# Reading a nanobody interface on an HPt domain

A methionine sits in a loop at the edge of an otherwise largely helical site, its greasy side chain close to a run of acidic residues. It belongs to our target, an HPt domain-containing protein from Cohaesibacter, and our binder is a nanobody. Every structure and binding effect here is a computed estimate that awaits experimental confirmation.

Target: MQSQTVILDRDHLARQTMEDEDLQREVLQLFTDQMVLKLGQLDVGVVDRKEYAHSIKGAAKGIGAWQVAHAAEALEAGKGDTQNLVQALRLAVDETLLEIRSILNT

Starting nanobody: QVQLVESGGGLVQAGGSLRLSCAASGIDIPFILLAWYRQDPGKQRALVARILNTRHPKYDDSVKGRFTISRDNAKNTVHLQMNSLKPEDTAVYYCNAREFDTQENYWGQGTQVTVSS

Numbering runs sequentially along each chain rather than following an antibody scheme. The methionine is the target's Met18, and its acidic neighbours are Asp20, Asp22 and Glu26. The target's Leu23, Val27 and Leu30 form a hydrophobic stripe along a helix. All mutations are in the nanobody, and each mutant is compared with the parent, the best design so far.

## R50H and F100K

In CDR2, Arg50 forms salt bridges with the target's Asp20 and Glu26 and leans on Leu23. In CDR3, Phe100 covers the target's Gln16, Thr17 and Val27. Should we worry about R50H with F100K?

Result: Yes, binding is predicted to worsen greatly. No reliable complex emerges. Histidine is short and mostly uncharged, while lysine brings charge to a partly greasy patch, so either could be responsible.

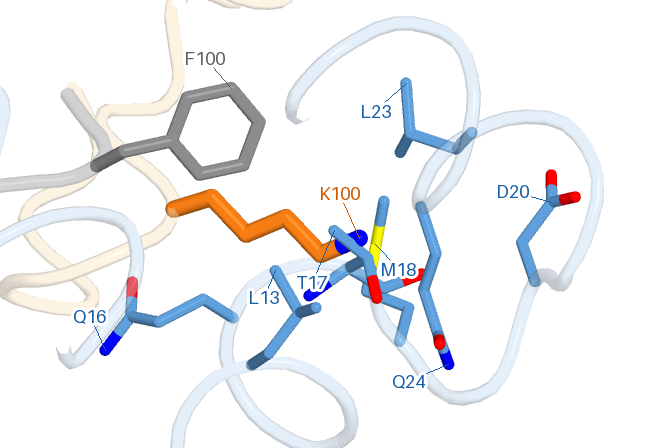
F100K laid onto the parent's pose near the target's Gln16, Thr17 and Leu23, with the old side chain gray, the new one orange and target residues blue. These views use one predicted model apiece and draw its polar contacts as dashes; the text goes by what most predictions agree on, which may be fewer bonds.

## P30D

Pro30 in CDR1 rests against the target's Gln34. In short, what should P30D do?

Result: It is expected to have essentially no effect, so the parent stays. Aspartate only grazes the target's Leu30, and the nanobody's Phe31 trades Gln34 for Ile63. The proline's contact seems dispensable.

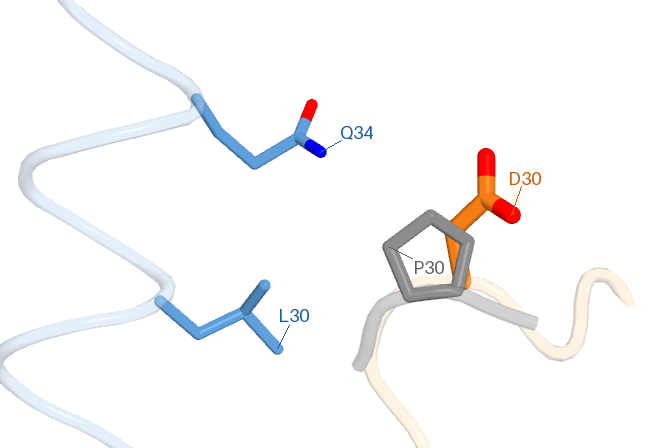
P30D beside the target's Leu30 and Gln34.

## D101T

Asp101 in CDR3 lies against the target's Gly58. How would you rate D101T?

Result: Neutral, most likely, and it is not kept. Threonine also meets Gly58, while the nanobody's Leu52 loses touch with the target's Leu30. The negative charge at 101 appears unnecessary.

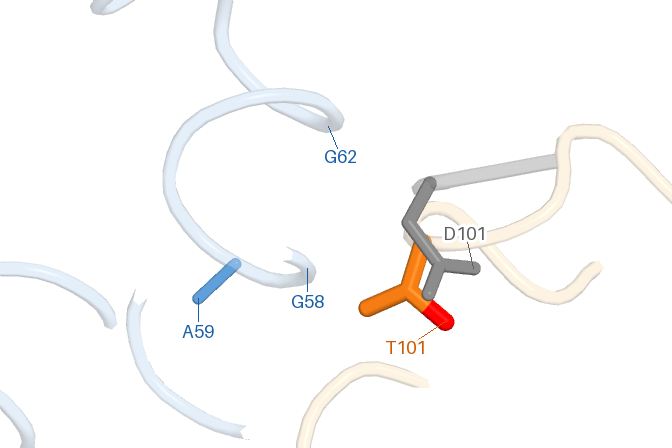
D101T near the target's Gly58, Ala59 and Gly62.

## F31S and L52F

The nanobody's Phe31 nestles among the target's Leu30, Phe31, Gln34 and Ala59. Leu52 in CDR2 spans the target's Leu23, Glu26, Val27 and Leu30. Does F31S with L52F improve or worsen binding?

Result: It worsens predicted binding, and the docking becomes uncertain. Serine gives up a broad hydrophobic surface and phenylalanine may crowd the helix, but we cannot separate their effects.

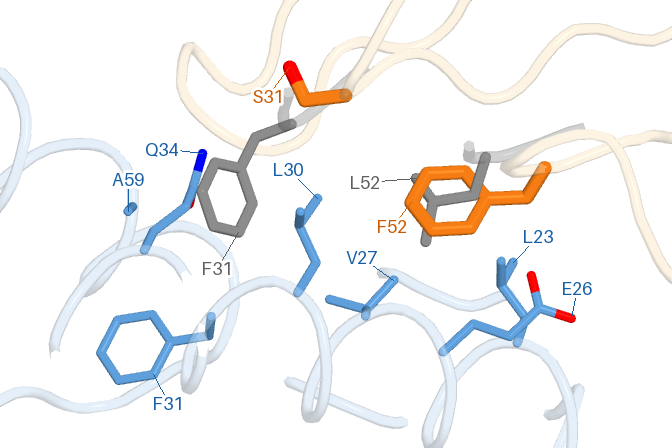
F31S and L52F by the target's Leu23, Val27, Leu30 and Phe31.

## P30D and H56Y

Pro30 touches the target's Gln34, and His56 in CDR2 lies against the target's Glu26. Might P30D with H56Y spoil binding?

Result: No, it should enhance it, and this mutant becomes the parent. Tyr56 stays against Glu26, Asp30 brushes the target's Leu30, and the nanobody's Phe31 leaves Gln34. Since P30D alone looks neutral, tyrosine probably supplies the gain, perhaps because its larger ring covers the glutamate better.

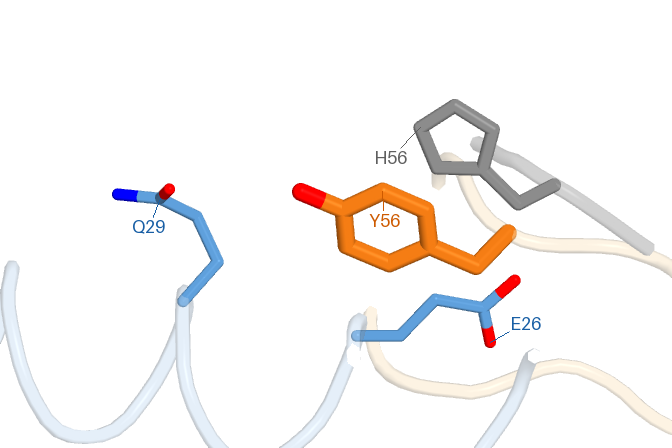
H56Y beside the target's Glu26 and Gln29.

## R50K and N53D

Arg50 pairs with the target's Asp20 and Glu26, while Asn53 in CDR2 just reaches the target's Leu30. What do we expect from R50K with N53D?

Result: It is expected to diminish binding sharply. Lys50 finds no lasting partner, and Asp53 ends up near the target's like-charged Asp33. Lysine may lack arginine's reach and forked tip, though repulsion could also explain the loss.

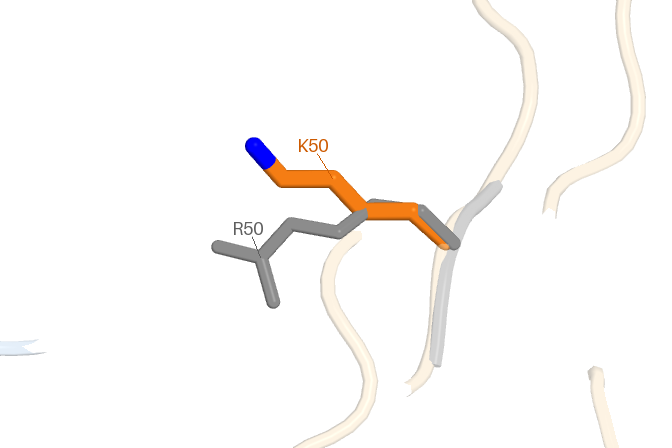
R50K with the parent laid onto the new pose, where no target residue is near enough to draw.

## F31W and L52R

The nanobody's Phe31 now contacts the target's Val27, Leu30, Ala59 and Ile63, and Leu52 lies along the hydrophobic stripe. What is your verdict on F31W with L52R?

Result: Very harmful, most likely. The nanobody shifts: Trp31 moves to the target's Gln34 and Lys38, and Arg52 forms a salt bridge with Glu26, which Arg50 and Tyr56 both lose. CDR3 gains some contacts, but these apparently cannot repay the disrupted hydrophobic fit.

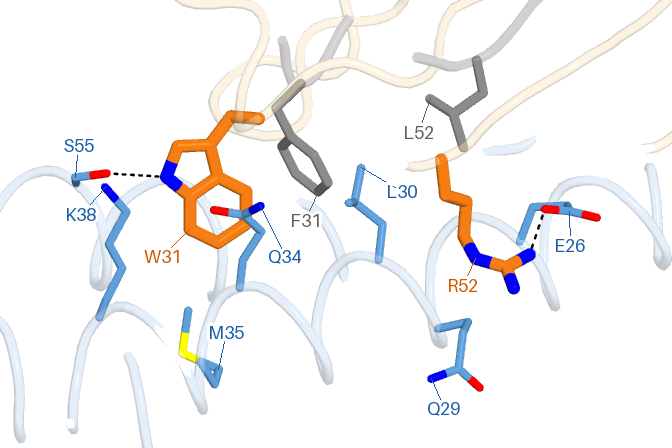
F31W and L52R near the target's Glu26, Leu30, Gln34 and Lys38.

## L52P

Leu52 contacts the target's Leu23, Glu26, Val27 and Leu30. Does L52P help or hurt?

Result: It hurts badly in the prediction, leaving no dependable binding arrangement. Proline has less reach than leucine and constrains the backbone, so it may both uncover the stripe and distort CDR2.

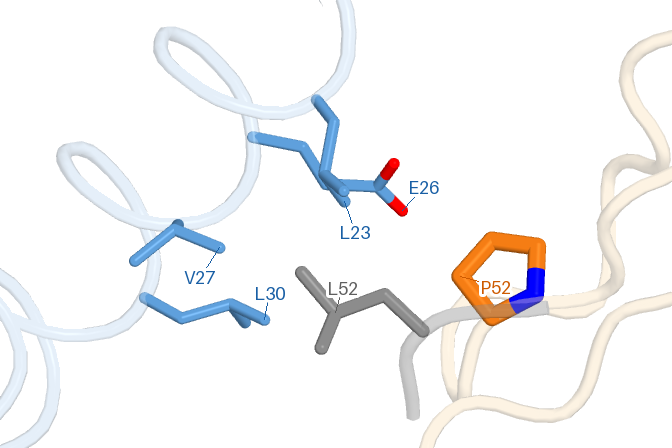
L52P facing the target's Leu23, Glu26, Val27 and Leu30.

## L33F

Leu33 in CDR1 touches the target's Leu23. Is L33F cause for concern?

Result: Yes, predicted binding falls steeply. Phe33 still touches Leu23, and the nanobody's Phe31 and Phe100 even gain contacts, but Arg50 loses its hold on Leu23. The ring may crowd that arginine, although the contacts hardly explain so large a drop.

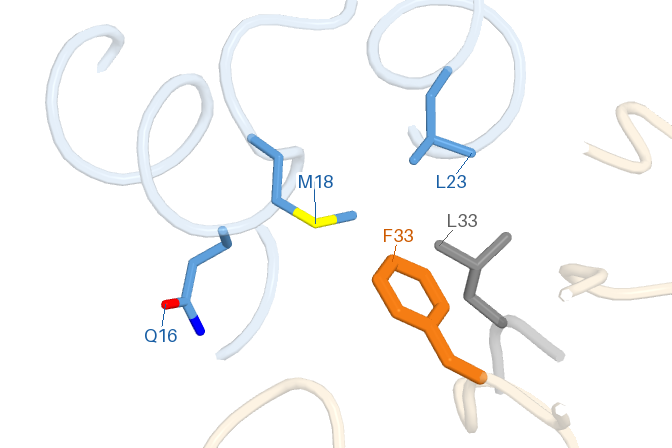
L33F near the target's Gln16, Met18 and Leu23.

## F31S and Y56K

The nanobody's Phe31 sits among the target's Val27, Leu30, Ala59 and Ile63, and Tyr56 covers the target's Glu26. Briefly, what is the forecast for F31S with Y56K?

Result: It is expected to weaken binding greatly. Neither new residue keeps a stable contact, even though lysine could in principle pair with glutamate. Losing the aromatic surfaces is the likely cost, with each one's share unknown.

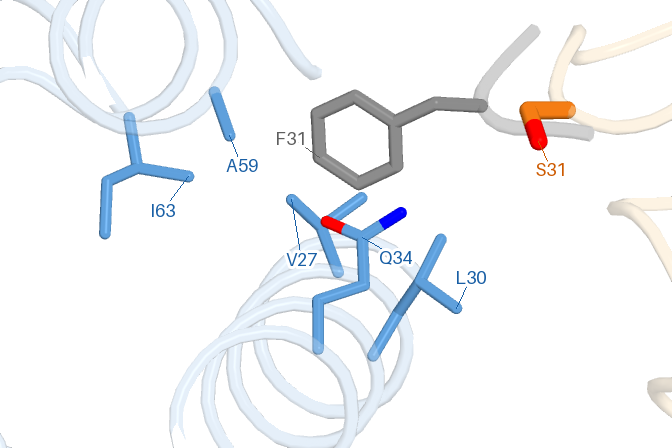
F31S opposite the target's Val27, Leu30, Ala59 and Ile63.

## D101A

Asp101 lies against the target's Gly58. How would you rate D101A?

Result: Beneficial, most likely, and it enters the parent. Alanine keeps the Gly58 contact, and the nanobody's Asp30 gains a salt bridge with the target's Lys38. Threonine also removes the charge yet looks neutral, so small size probably matters here, where a glycine leaves the helix backbone exposed.

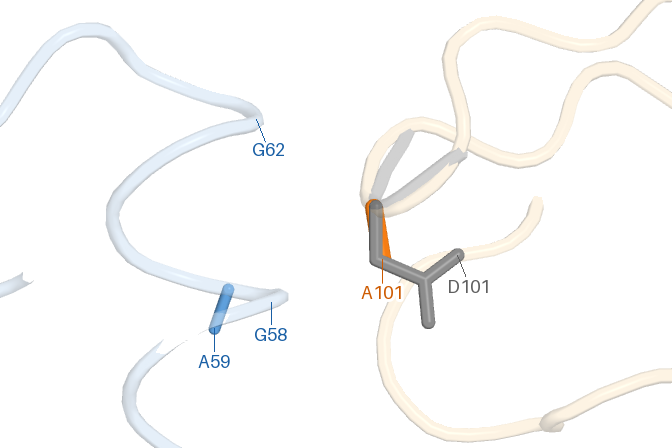
D101A against the target's Gly58, Ala59 and Gly62.

## I32A and T54R

Neither Ile32 in CDR1 nor Thr54 in CDR2 consistently touches the target. Does I32A with T54R improve or worsen binding?

Result: It worsens it, by prediction. The new residues also stay clear of the target, yet Asp30 loses the target's Lys38 and Arg98 loses the target's Met18. The effect seems indirect, perhaps through altered loop shape.

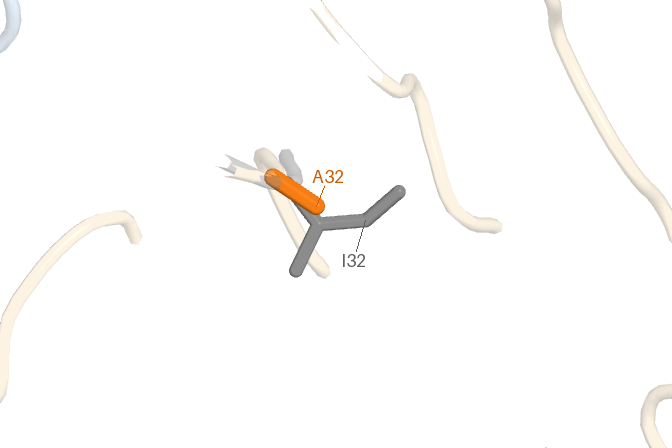
I32A, with no target residue close enough to draw.

## L52F and N53D

In this parent, Leu52 meets the target's Glu26, Val27 and Leu30, and Asn53 also rests on Leu30. Should L52F with N53D worry us?

Result: Yes, binding is predicted to worsen. Phe52 adds the target's Leu23, but Asp53 slips off Leu30 to graze Glu26, and Asp30's bridge to the target's Lys38 disappears. An extra acid beside an acidic surface may outweigh the added packing, or the ring may itself fit poorly.

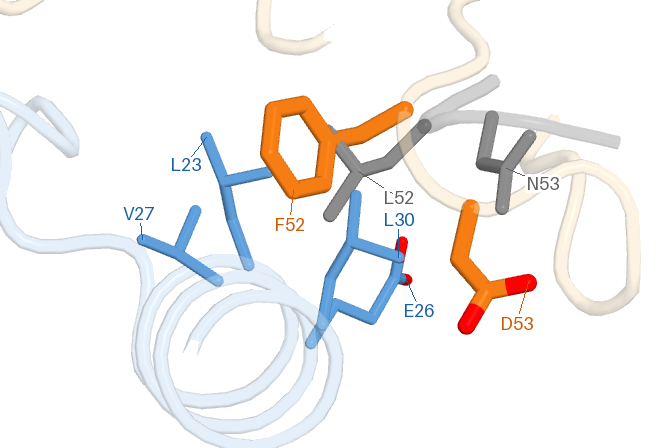
L52F and N53D along the target's Leu23, Glu26, Val27 and Leu30.

## N53L and F100N

Asn53 touches the target's Leu30, and Phe100 contacts the target's Gln16 and Val27. What effect do we expect from N53L with F100N?

Result: A severe loss of binding is expected, with no trustworthy complex. Replacing the ring at 100 with a small polar group is a plausible cause, but N53L may contribute.

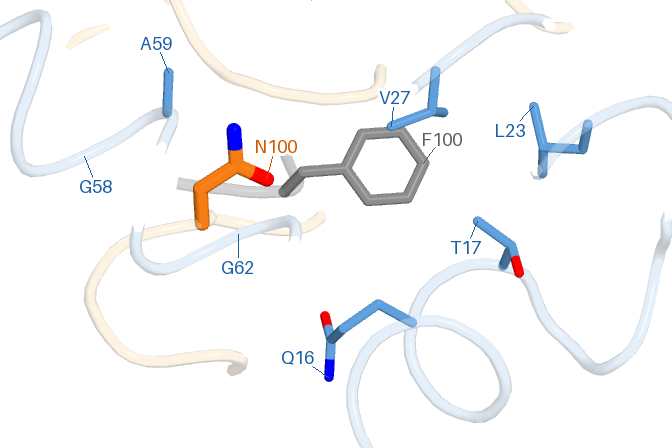
F100N near the target's Gln16, Val27 and Gly62.

## N53G

Asn53 rests on the target's Leu30. How does N53G rate?

Result: Harmful, most likely. Glycine makes only glancing contact with Leu30. Removing the side chain probably sacrifices some packing and may loosen CDR2.

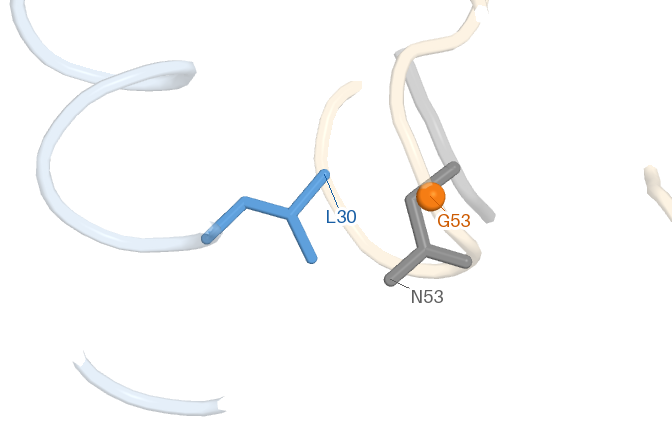
N53G beside the target's Leu30.

## N53G and R55V

Asn53 meets the target's Leu30, whereas its CDR2 neighbour Arg55 has no regular partner on the target. Is N53G with R55V better or worse for binding?

Result: Worse, according to the prediction. Neither new residue holds a contact. N53G alone is already unfavorable, and valine shows no sign of rescuing it.

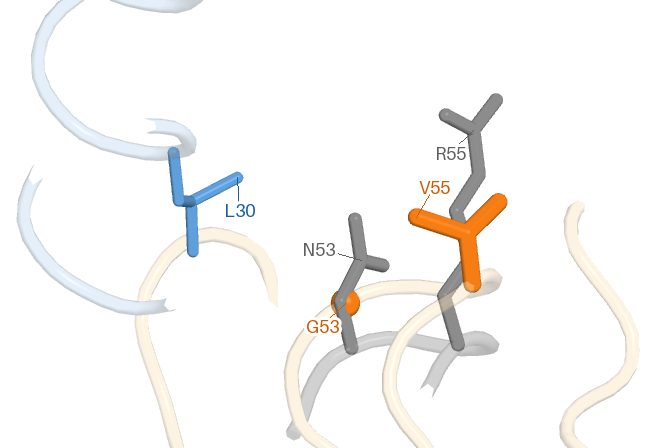
N53G and R55V near the target's Leu30.

## R98H and Q103E

In CDR3, Arg98 leans on the target's Met18, and Gln103 on the target's Gln16. Could R98H with Q103E wreck binding?

Result: No, it should strengthen it, and both mutations are carried forward. His98 hydrogen-bonds to Gln16, Glu103 stays against it, and the backbone of Phe100 gains a hydrogen bond to it as well. Better polar pairing around this glutamine may explain the gain, though neither mutation can be credited alone.

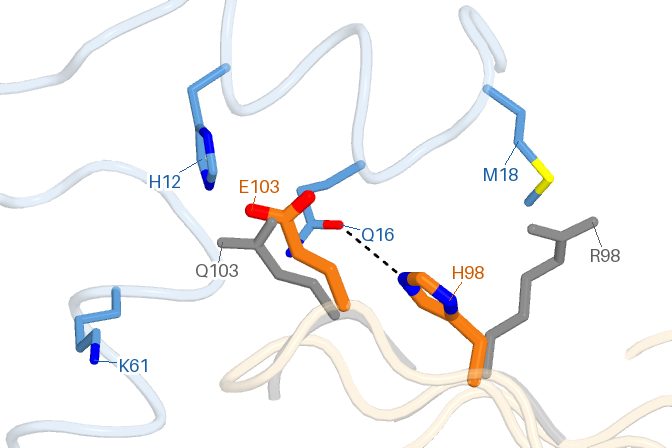
R98H and Q103E near the target's His12, Gln16, Met18 and Lys61.

## R50Y and E103L

Arg50 bridges the target's Asp20 and Glu26 and touches Leu23, while Glu103 sits against the target's Gln16. What is the short answer for R50Y with E103L?

Result: It is expected to diminish binding greatly. Tyr50 contacts the target's Met18 and Leu23 and hydrogen-bonds to Asp20, but cannot form salt bridges. Leu103 still touches Gln16, yet Phe100's hydrogen bond there vanishes and CDR1 loses contacts. The missing positive charge is a likely cause, though E103L may share the blame.

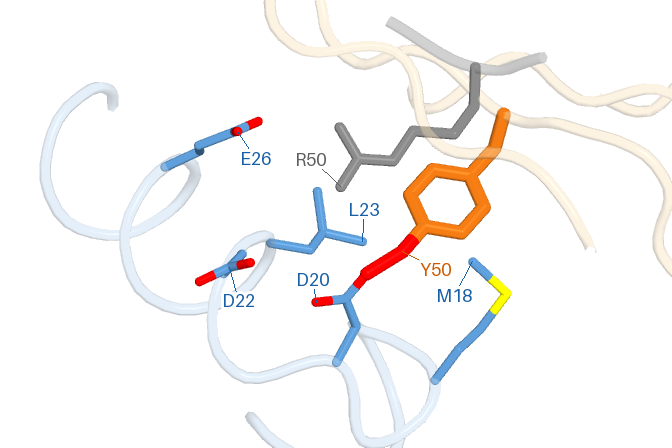
R50Y among the target's Met18, Asp20, Leu23 and Glu26.

## What this target wants

The best design carries P30D, H56Y, R98H, D101A and Q103E. Its modelled interface is confident, and it is predicted to bind far better than the starting nanobody.

Final nanobody: QVQLVESGGGLVQAGGSLRLSCAASGIDIDFILLAWYRQDPGKQRALVARILNTRYPKYDDSVKGRFTISRDNAKNTVHLQMNSLKPEDTAVYYCNAHEFATEENYWGQGTQVTVSS

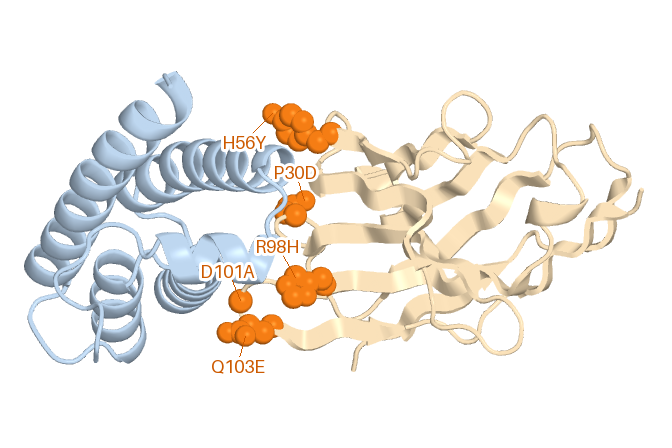
The whole final complex, with the target pale blue, the nanobody pale orange and side chains that differ from the start as orange spheres.

The predictions favor a hydrophobic centre, with the nanobody's Phe31, Leu33, Leu52 and Phe100 covering the target's Leu23, Val27, Leu30 and the nearby helix bearing Ala59 and Ile63. Beside it, they favor positive charge: Arg50 pairs with the target's Asp20 and Glu26, and Lys58 with Asp20 and Asp22. Every mutant replacing the nanobody's Arg50, Phe31 or Phe100 fares worse, although each carries a second mutation.

Around the rim, they favor tyrosine at 56 over the target's Glu26, asparagine at 53, a small alanine at 101 against the target's Gly58, and the polar pair His98 and Glu103 at the target's Gln16. Position 30 accepts proline or aspartate.

They disfavor phenylalanine at 33, proline at 52 and glycine at 53, and suggest caution with an acid at 53 or with charge in the hydrophobic centre. Added contacts alone do not ensure better predicted binding, especially when they come at the expense of the centre or of Arg50's salt bridges.